# Reshaping a nanobody against YtxJ

Our target is the bacillithiol system redox-active protein YtxJ from Cytophagales: MNWNKLTDESQLAIIKEESAQQPVLIFKHSTTCSISAMAYSRLERNWNDAAGIKPYYLDLLQYRAISNKIAGEFGVEHESPQALLIHNGECVYDASHMAISFQALQQAV

Our starting binder is this nanobody: QVQLQESGGGLVQAGGSLRLSCAASGNISSIYLMGWYRQAPGKERELVASIDNNGDTFYADSVKGRFTISRDNAKNTVYLQMNSLKPEDTAVYYCAAAGLTRRGRTRLSRTGSTYWGQGTQVTVSS

Structure prediction before any mutation:
């Protein structure tokens, strides 16, 4: 699994454009949180590139401003960890904590 | 609206075994993940094991090789077989499930919602 790093607010516009061609995952990760680490590990273990989902990774400890902008941009309240699936510029699925699952991402596509 | 009912907790000697059960009822067709978490006094709740609709399992490193999660689809029940128990396994064990629910009025917008049981005490004496 190859994460694209989300490190700049301007990438959100790029993500919205890309989401017209394929679903885009934004995964918000807190690197010091065990719940977040387990969610990250489960996504990597179960990930299948054939699902056609482009993954972006946001480090919540470094990029809080981007995290806040995501909540406003897509109308989904912030959680940590959190997964948002973007399609045609809109969030079509979100989940947090234990509810984050690759199987659920595939079902939401 | 998923209800989770746990059973099987109790007191056991170190090296012993317990089997926890969690029966799901309500909107069970929406469930895509079930699992067990635990919380010891003064510690954060941590994942123990999970199982998804494909039967794929995940375990915390601290329990690998000792604990086994399984599912009985006919009963909508998940089990946690806990073997070789240690005093460090002493905690309240919570069943958890994740289910898909609608986020808004469109059928395309969905949220993964988490449901919790009431918890069952497991105490492992030395």
């Amino acid at each position: 699994m190859n994460w694209n790093k989300l490190t700049d607010e301007s990438q959100l516009a790029i993500i919205k454009e890309e989401s017209a061609q394929q679903p885009v995952l934004i995964f918000k990760h807190s690197t010091t949180c065990s719940i977040s680490a387990m969610a990250y590990s489960r996504l990597e273990r179960n990930w299948n590139d054939a699902a056609g989902i482009k993954p972006y990774y946001l480090d919540l400890l470094q990029y809080r401003a981007i995290s806040n902008k995501i909540a406003g941009e897509f109308g989904v309240e912030h959680e940590s960890p959190q997964a948002l699936l973007i399609h045609n510029g809109e969030c079509v699925y979100d989940a947090s904590h234990m509810a984050i699952s690759f199987q659920a991402l595939q079902q939401a596509v | 609206q998923v209800q989770l009912q746990e059973s099987g907790g109790g007191l056991v000697q170190a090296g012993g075994s317990l089997r926890l059960s969690c029966a799901a009822s309500g909107n069970i067709s929406s469930i895509y993940l079930m699992g067990w978490y635990r919380q010891a006094p003064g510690k954060e709740r941590e994942l123990v094991a999970s199982i998804d609709n494909n039967g794929d399992t995940f375990y915390a490193d601290s329990v690998k090789g000792r604990f086994t999660i399984s599912r009985d689809n006919a009963k909508n029940t998940v089990y946690l077989q806990m073997n070789s128990l240690k005093p460090e396994d002493t905690a309240v064990y919570y069943c958890a499930a994740a289910g898909l629910t609608r986020r808004g009025r469109t059928r395309l917008s969905r949220t993964g919602s988490t449901y919790w049981g009431q918890g069952t005490q497991v105490t492992v004496s030395s």

All structures and binding changes here come from computation, not experiment. Numbering runs sequentially along each chain, without an antibody scheme.

Let's look at the site. The target offers a strand from C91 to S96, a loop carrying M98 and A99, and a helix carrying M38, R42 and R45. In the binder's CDR3, R110 and G112 pair with that strand through backbone hydrogen bonds. Binder Y32 and A98 lie against target A99, binder L33, Y37, A96 and T114 surround target M98, and binder F58 rests on the helix.

Each candidate makes substitutions in the parent sequence, our best binder so far, and is compared with it.

## L33D/R110Y/G112K

We begin with L33D/R110Y/G112K, which is expected to reduce affinity sharply. In the parent, L33 touches target M98, while R110 and G112 pair with the strand. No reliable bound structure emerges, so we can only infer causes: aspartate puts charge beside a greasy methionine, and lysine may not fit where glycine does.

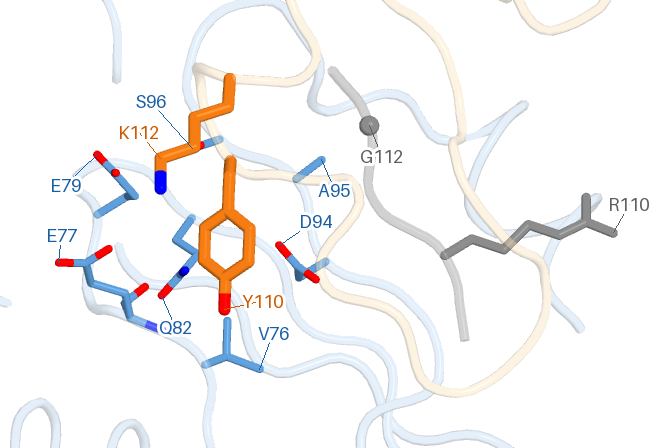
R110Y/G112K overlaid on the parent's pose near target E79 and D94, with old side chains gray, new ones orange and target residues blue. In every panel, a dashed line is a polar contact in that particular model; the discussion ignores those that don't recur across predictions.

## F58L/A98Y/L108F

A large drop in affinity is also expected for F58L/A98Y/L108F, whose placement is uncertain. Binder F58 normally covers the helix, and L108 only grazes target V92. One suspect is A98Y, which puts a ring where a methyl group meets target A99.

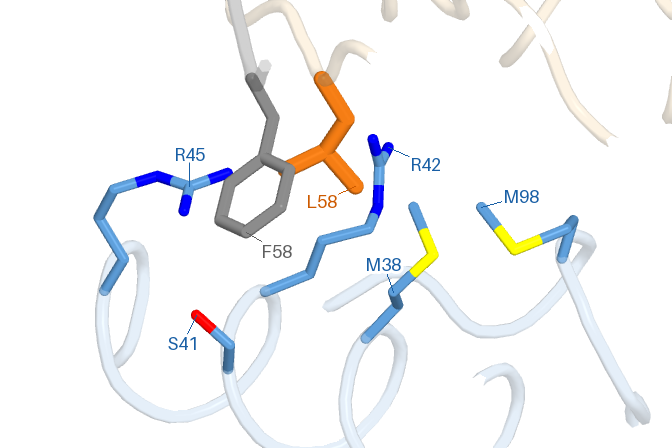
F58L beside target M38, S41, R42 and R45.

## Y32R/D56E/S109G

With Y32R/D56E/S109G, predicted affinity falls steeply, and the binder finds no convincing position. Its D56 and S109 make little contact in the parent. Y32, however, hydrogen-bonds to target Y93 and the A99 backbone, and a flexible arginine probably cannot replace that snugly held ring.

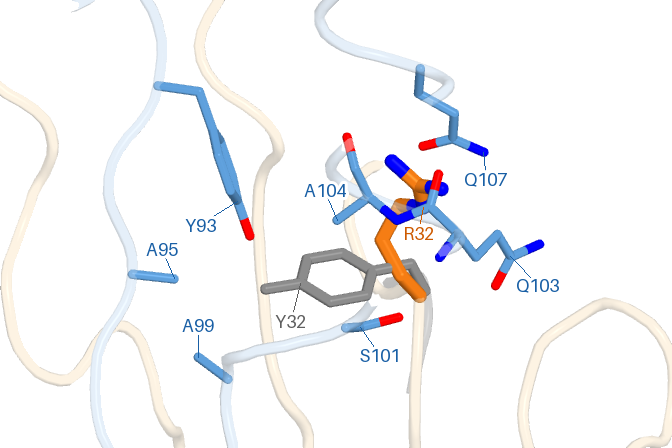
Y32R overlaid on the parent's pose near target Y93, A99, S101 and A104.

## T57D/Y59L/S109R

T57D/Y59L/S109R is expected to enhance affinity. Where serine only brushes the strand, binder R109 stretches over target V76, C91, V92 and Y93 and forms a salt bridge with D94. Binder D57 gains a backbone hydrogen bond to target R45, while L59 makes no lasting contact.

These gains apparently outweigh the losses, which include binder R103's salt bridge to target D94. All three substitutions enter the parent sequence.

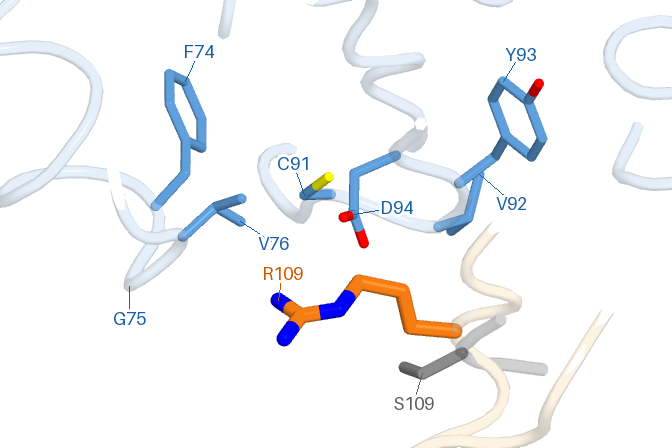
S109R with target V76, C91, V92, Y93 and D94.

## L100Y/R110S/G112T

For L100Y/R110S/G112T, the prediction is much lower affinity. The parent's L100 leans on target Y93, and R110 and G112 hold the strand. Without a dependable new structure, we can only suspect that branched threonine at 112 disturbs this pairing.

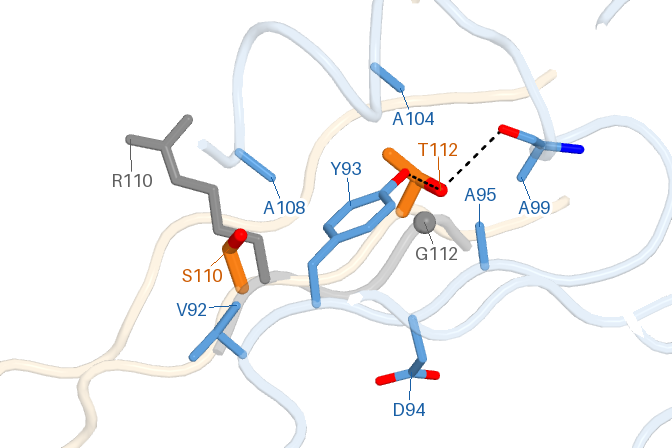
R110S/G112T beside target V92, Y93, D94 and A95.

## D52N/L100N/G112K

D52N/L100N/G112K is expected to reduce affinity greatly, and its binding geometry is unresolved. Binder D52 is peripheral, and L100N replaces a hydrophobic neighbor of target Y93. Notice that we again add a side chain at G112, whose backbone bonds to target D94.

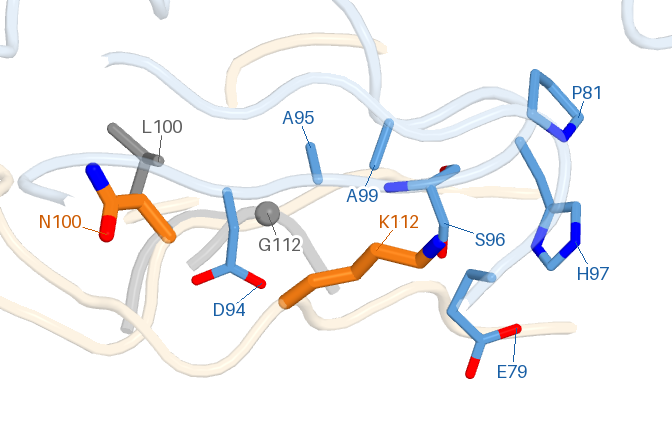
G112K/L100N overlaid on the parent's pose near target E79, D94 and S96.

## R109G/R110Y/T114I

R109G/R110Y/T114I leaves expected affinity about unchanged. Binder G109 gives up the salt bridge to target D94, and I114 meets target A99 instead of M98. New contacts from binder L33, S50 and D56 to target R42 may compensate. Binder Y110 keeps the strand pairing, which uses only its backbone. We retain the parent sequence.

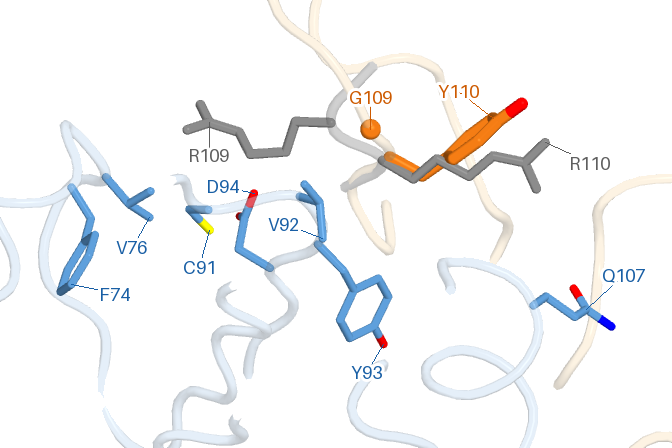
R109G/R110Y near target C91, V92, Y93 and D94.

## R110L/T111R/S113T

Little change in affinity is predicted for R110L/T111R/S113T. Binder L110 preserves the backbone bonds and reaches target A108. Binder R111 trades a hydrogen bond to target D94 for a salt bridge, and T113 stays marginal. The parent sequence stands.

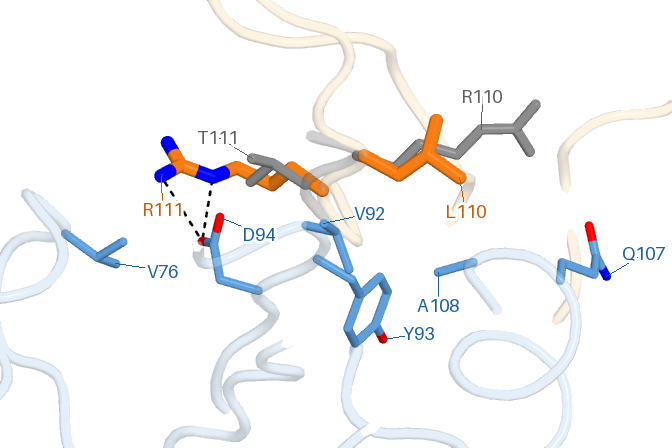
R110L/T111R with target V92, D94 and A108.

## Y32W/N53T/T111V

Y32W/N53T/T111V is expected to cut affinity severely, with no trustworthy complex to inspect. Binder N53 hardly reaches the target, but tryptophan may be too large for Y32's place against target A99, S101 and A104. Valine also lacks the hydroxyl that T111 offers target D94.

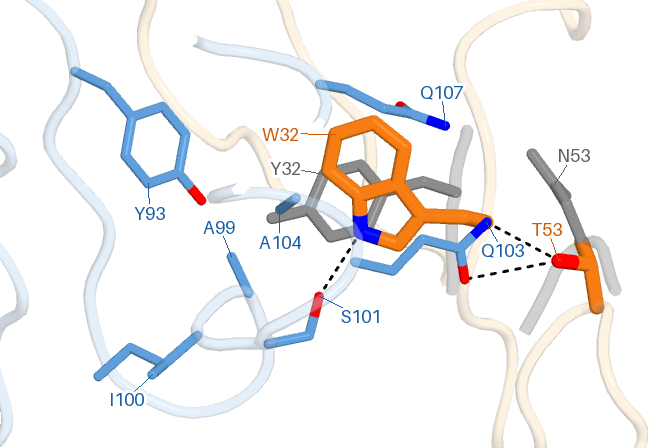
Y32W/N53T near target A99, S101, Q103 and A104.

## F58T/A97W/R109T

Predicted affinity drops far below the parent's with F58T/A97W/R109T, and no clear binding mode appears. We remove F58's ring from the helix and R109's charge from target D94. Since an earlier candidate tolerates losing R109, crowding by tryptophan near target M98 seems a likelier cause.

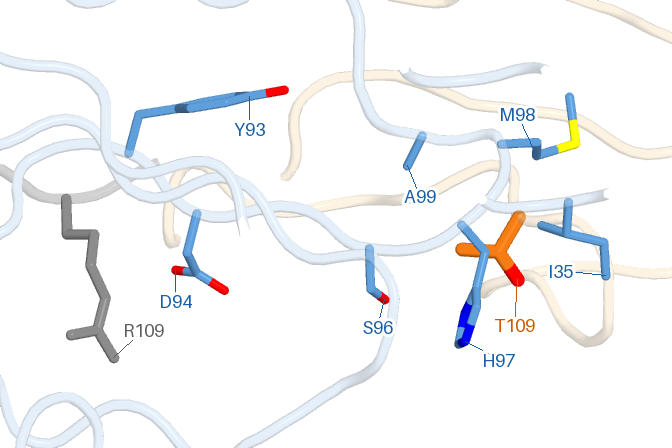
R109T overlaid on the parent's pose, with target Y93, D94 and M98.

## L33W/D57N/T111Y

Next, L33W/D57N/T111Y is expected to reduce affinity substantially. In the parent, L33 touches target M98, D57's backbone bonds to target R45, and T111 bonds to target D94. The new arrangement is uncertain, but either aromatic ring could be a poor fit.

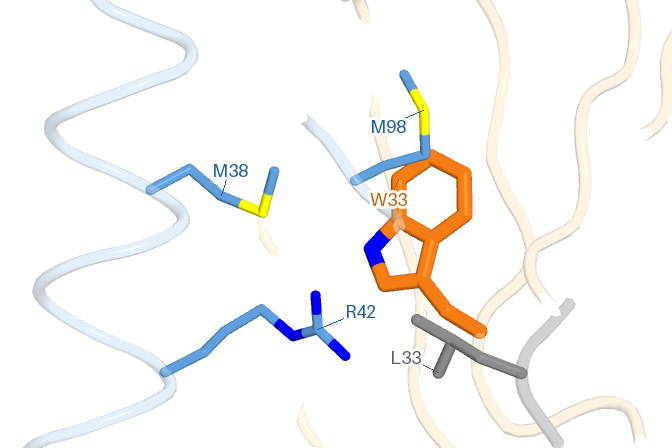
L33W beside target M38, R42 and M98.

## Y32L/A98L/G112F

Y32L/A98L/G112F brings a large predicted loss of affinity and cannot be placed reliably. Around target A99, it removes Y32's hydroxyl and enlarges A98, and it adds a ring where G112 meets target D94. Any of these could be responsible.

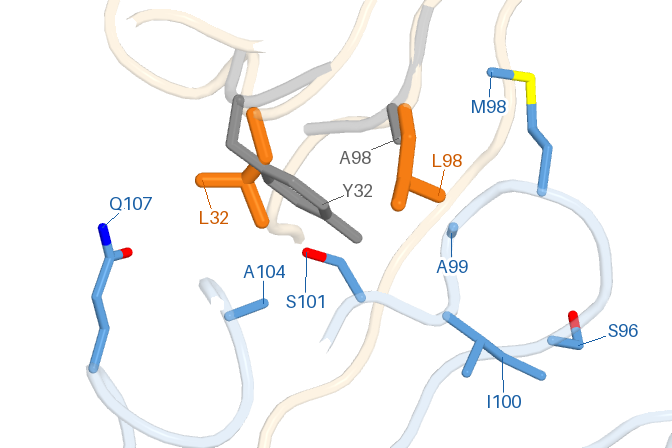
Y32L/A98L overlaid on the parent's pose near target M98, A99 and S101.

## F58A/L100T/T114I

Affinity is expected to rise with F58A/L100T/T114I. Binder A58 keeps only target R42 from its former partners, and T100 loosens its contact with target Y93. But binder I114 now spans target M98 and A99, binder Y32 hydrogen-bonds to target Y93, and binder Y37 bonds to the target M98 backbone.

Perhaps trimming some side chains while adding a hydrophobic one lets the nanobody settle against the loop. This becomes the parent sequence.

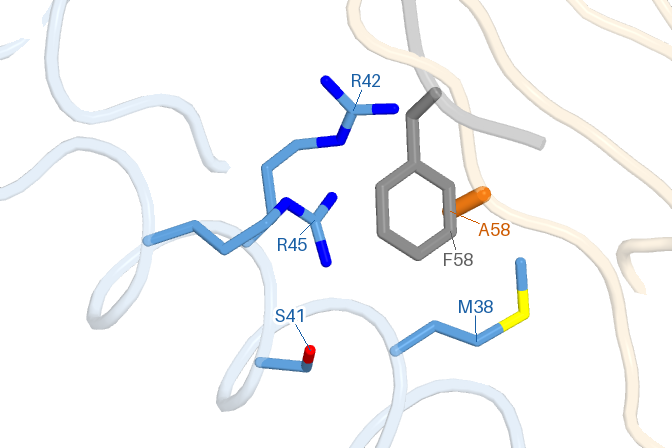
F58A with target M38, S41, R42 and R45.

## A96I/A97Y/T111Y

A96I/A97Y/T111Y is expected to reduce affinity markedly. Binder Y111 lies against target D94 without threonine's hydrogen bonds. Binder I96 still touches target M98, but Y97 has no stable partner, and Y37 loses its bond to that methionine's backbone. Added bulk seems a poor exchange for those polar contacts.

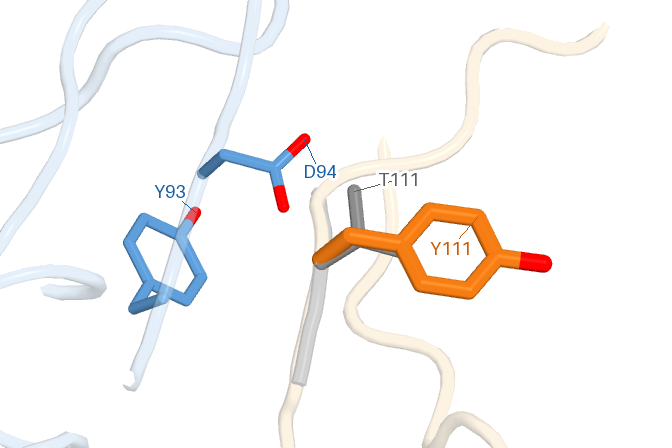
T111Y beside target Y93 and D94.

## L33I/L59Y/T111R

With L33I/L59Y/T111R, we see enhanced predicted affinity. Binder I33 keeps target M98 and adds R42, although binder D52 loses its salt bridge to that arginine. Binder R111 replaces hydrogen bonds to target D94 with a salt bridge, and the restored Y59 only skims target M38.

Recall that T111R also appears in a neutral candidate, so we cannot credit it alone. We carry all three substitutions forward.

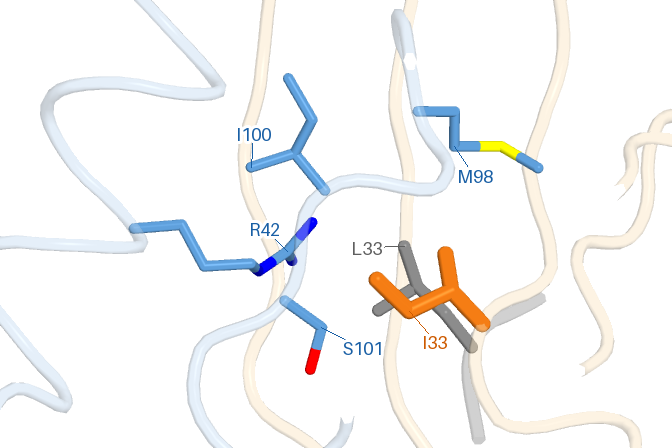
L33I with target R42 and M98.

## S50G/D56N/D57Y

S50G/D56N/D57Y is expected to weaken affinity considerably. Glycine loses binder S50's hydrogen bonds to target R42 and its contact with M98. Neutral N56 loses the salt bridge to target R45 and the hydrogen bonds to R42 and N46. Binder position 57 is marginal either way, so the likely cause is this broken network along the helix. We keep the parent sequence.

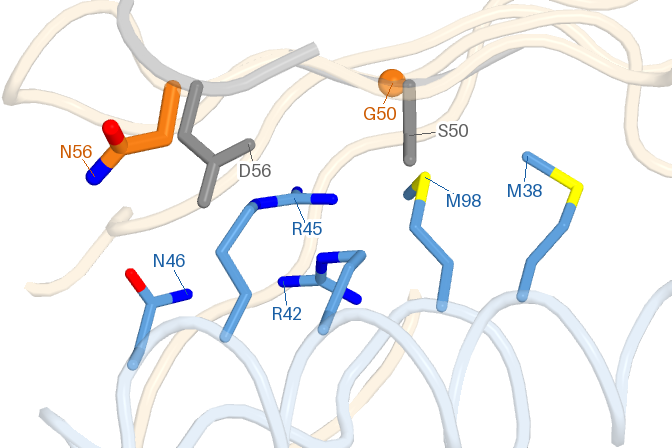
D56N/S50G near target R42, R45, N46 and M98.

## What this target wants from a binder

Our best design comes from the L33I/L59Y/T111R candidate: QVQLQESGGGLVQAGGSLRLSCAASGNISSIYIMGWYRQAPGKERELVASIDNNGDDAYADSVKGRFTISRDNAKNTVYLQMNSLKPEDTAVYYCAAAGTTRRGRTRLRRRGSIYWGQGTQVTVSS

Relative to the start, it carries L33I/T57D/F58A/L100T/S109R/T111R/T114I. Its interface is confidently modelled, and its expected affinity is far higher.

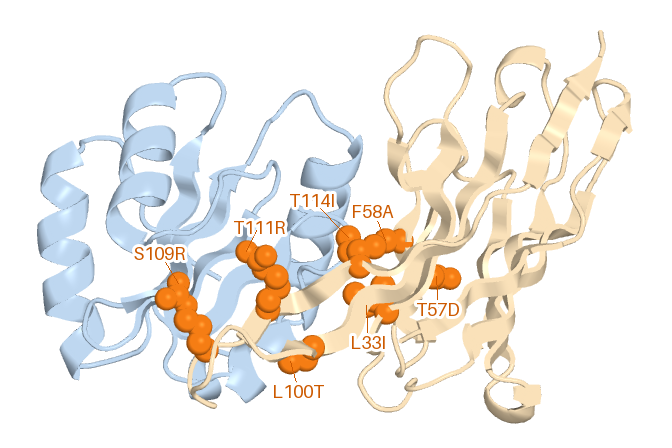
The whole final complex, with the target pale blue, the binder pale orange and side chains that differ from the start as orange spheres.

Because substitutions always arrive together, our lessons for single positions are inferences. Along the strand, the predictions favor backbone pairing through binder 110 and 112, with varied side chains tolerated at 110 and glycine kept at 112. They favor arginines nearby: in the final model, binder R111 pairs with target D94, while binder R109 bonds to the backbones of target F74 and C91.

Around target M98 and A99, they favor binder tyrosines at 32 and 37, isoleucines at 33 and 114, and small alanines at 96 to 98. At the helix, they favor a hydroxyl at binder 50 and a negative charge at 56, facing target R42 and R45, with no need for a ring at 58.

The predictions argue against replacing binder Y32 or G112, enlarging those alanines, putting aspartate or tryptophan at 33 or valine or tyrosine at 111, and stripping away the polar contacts with the helix.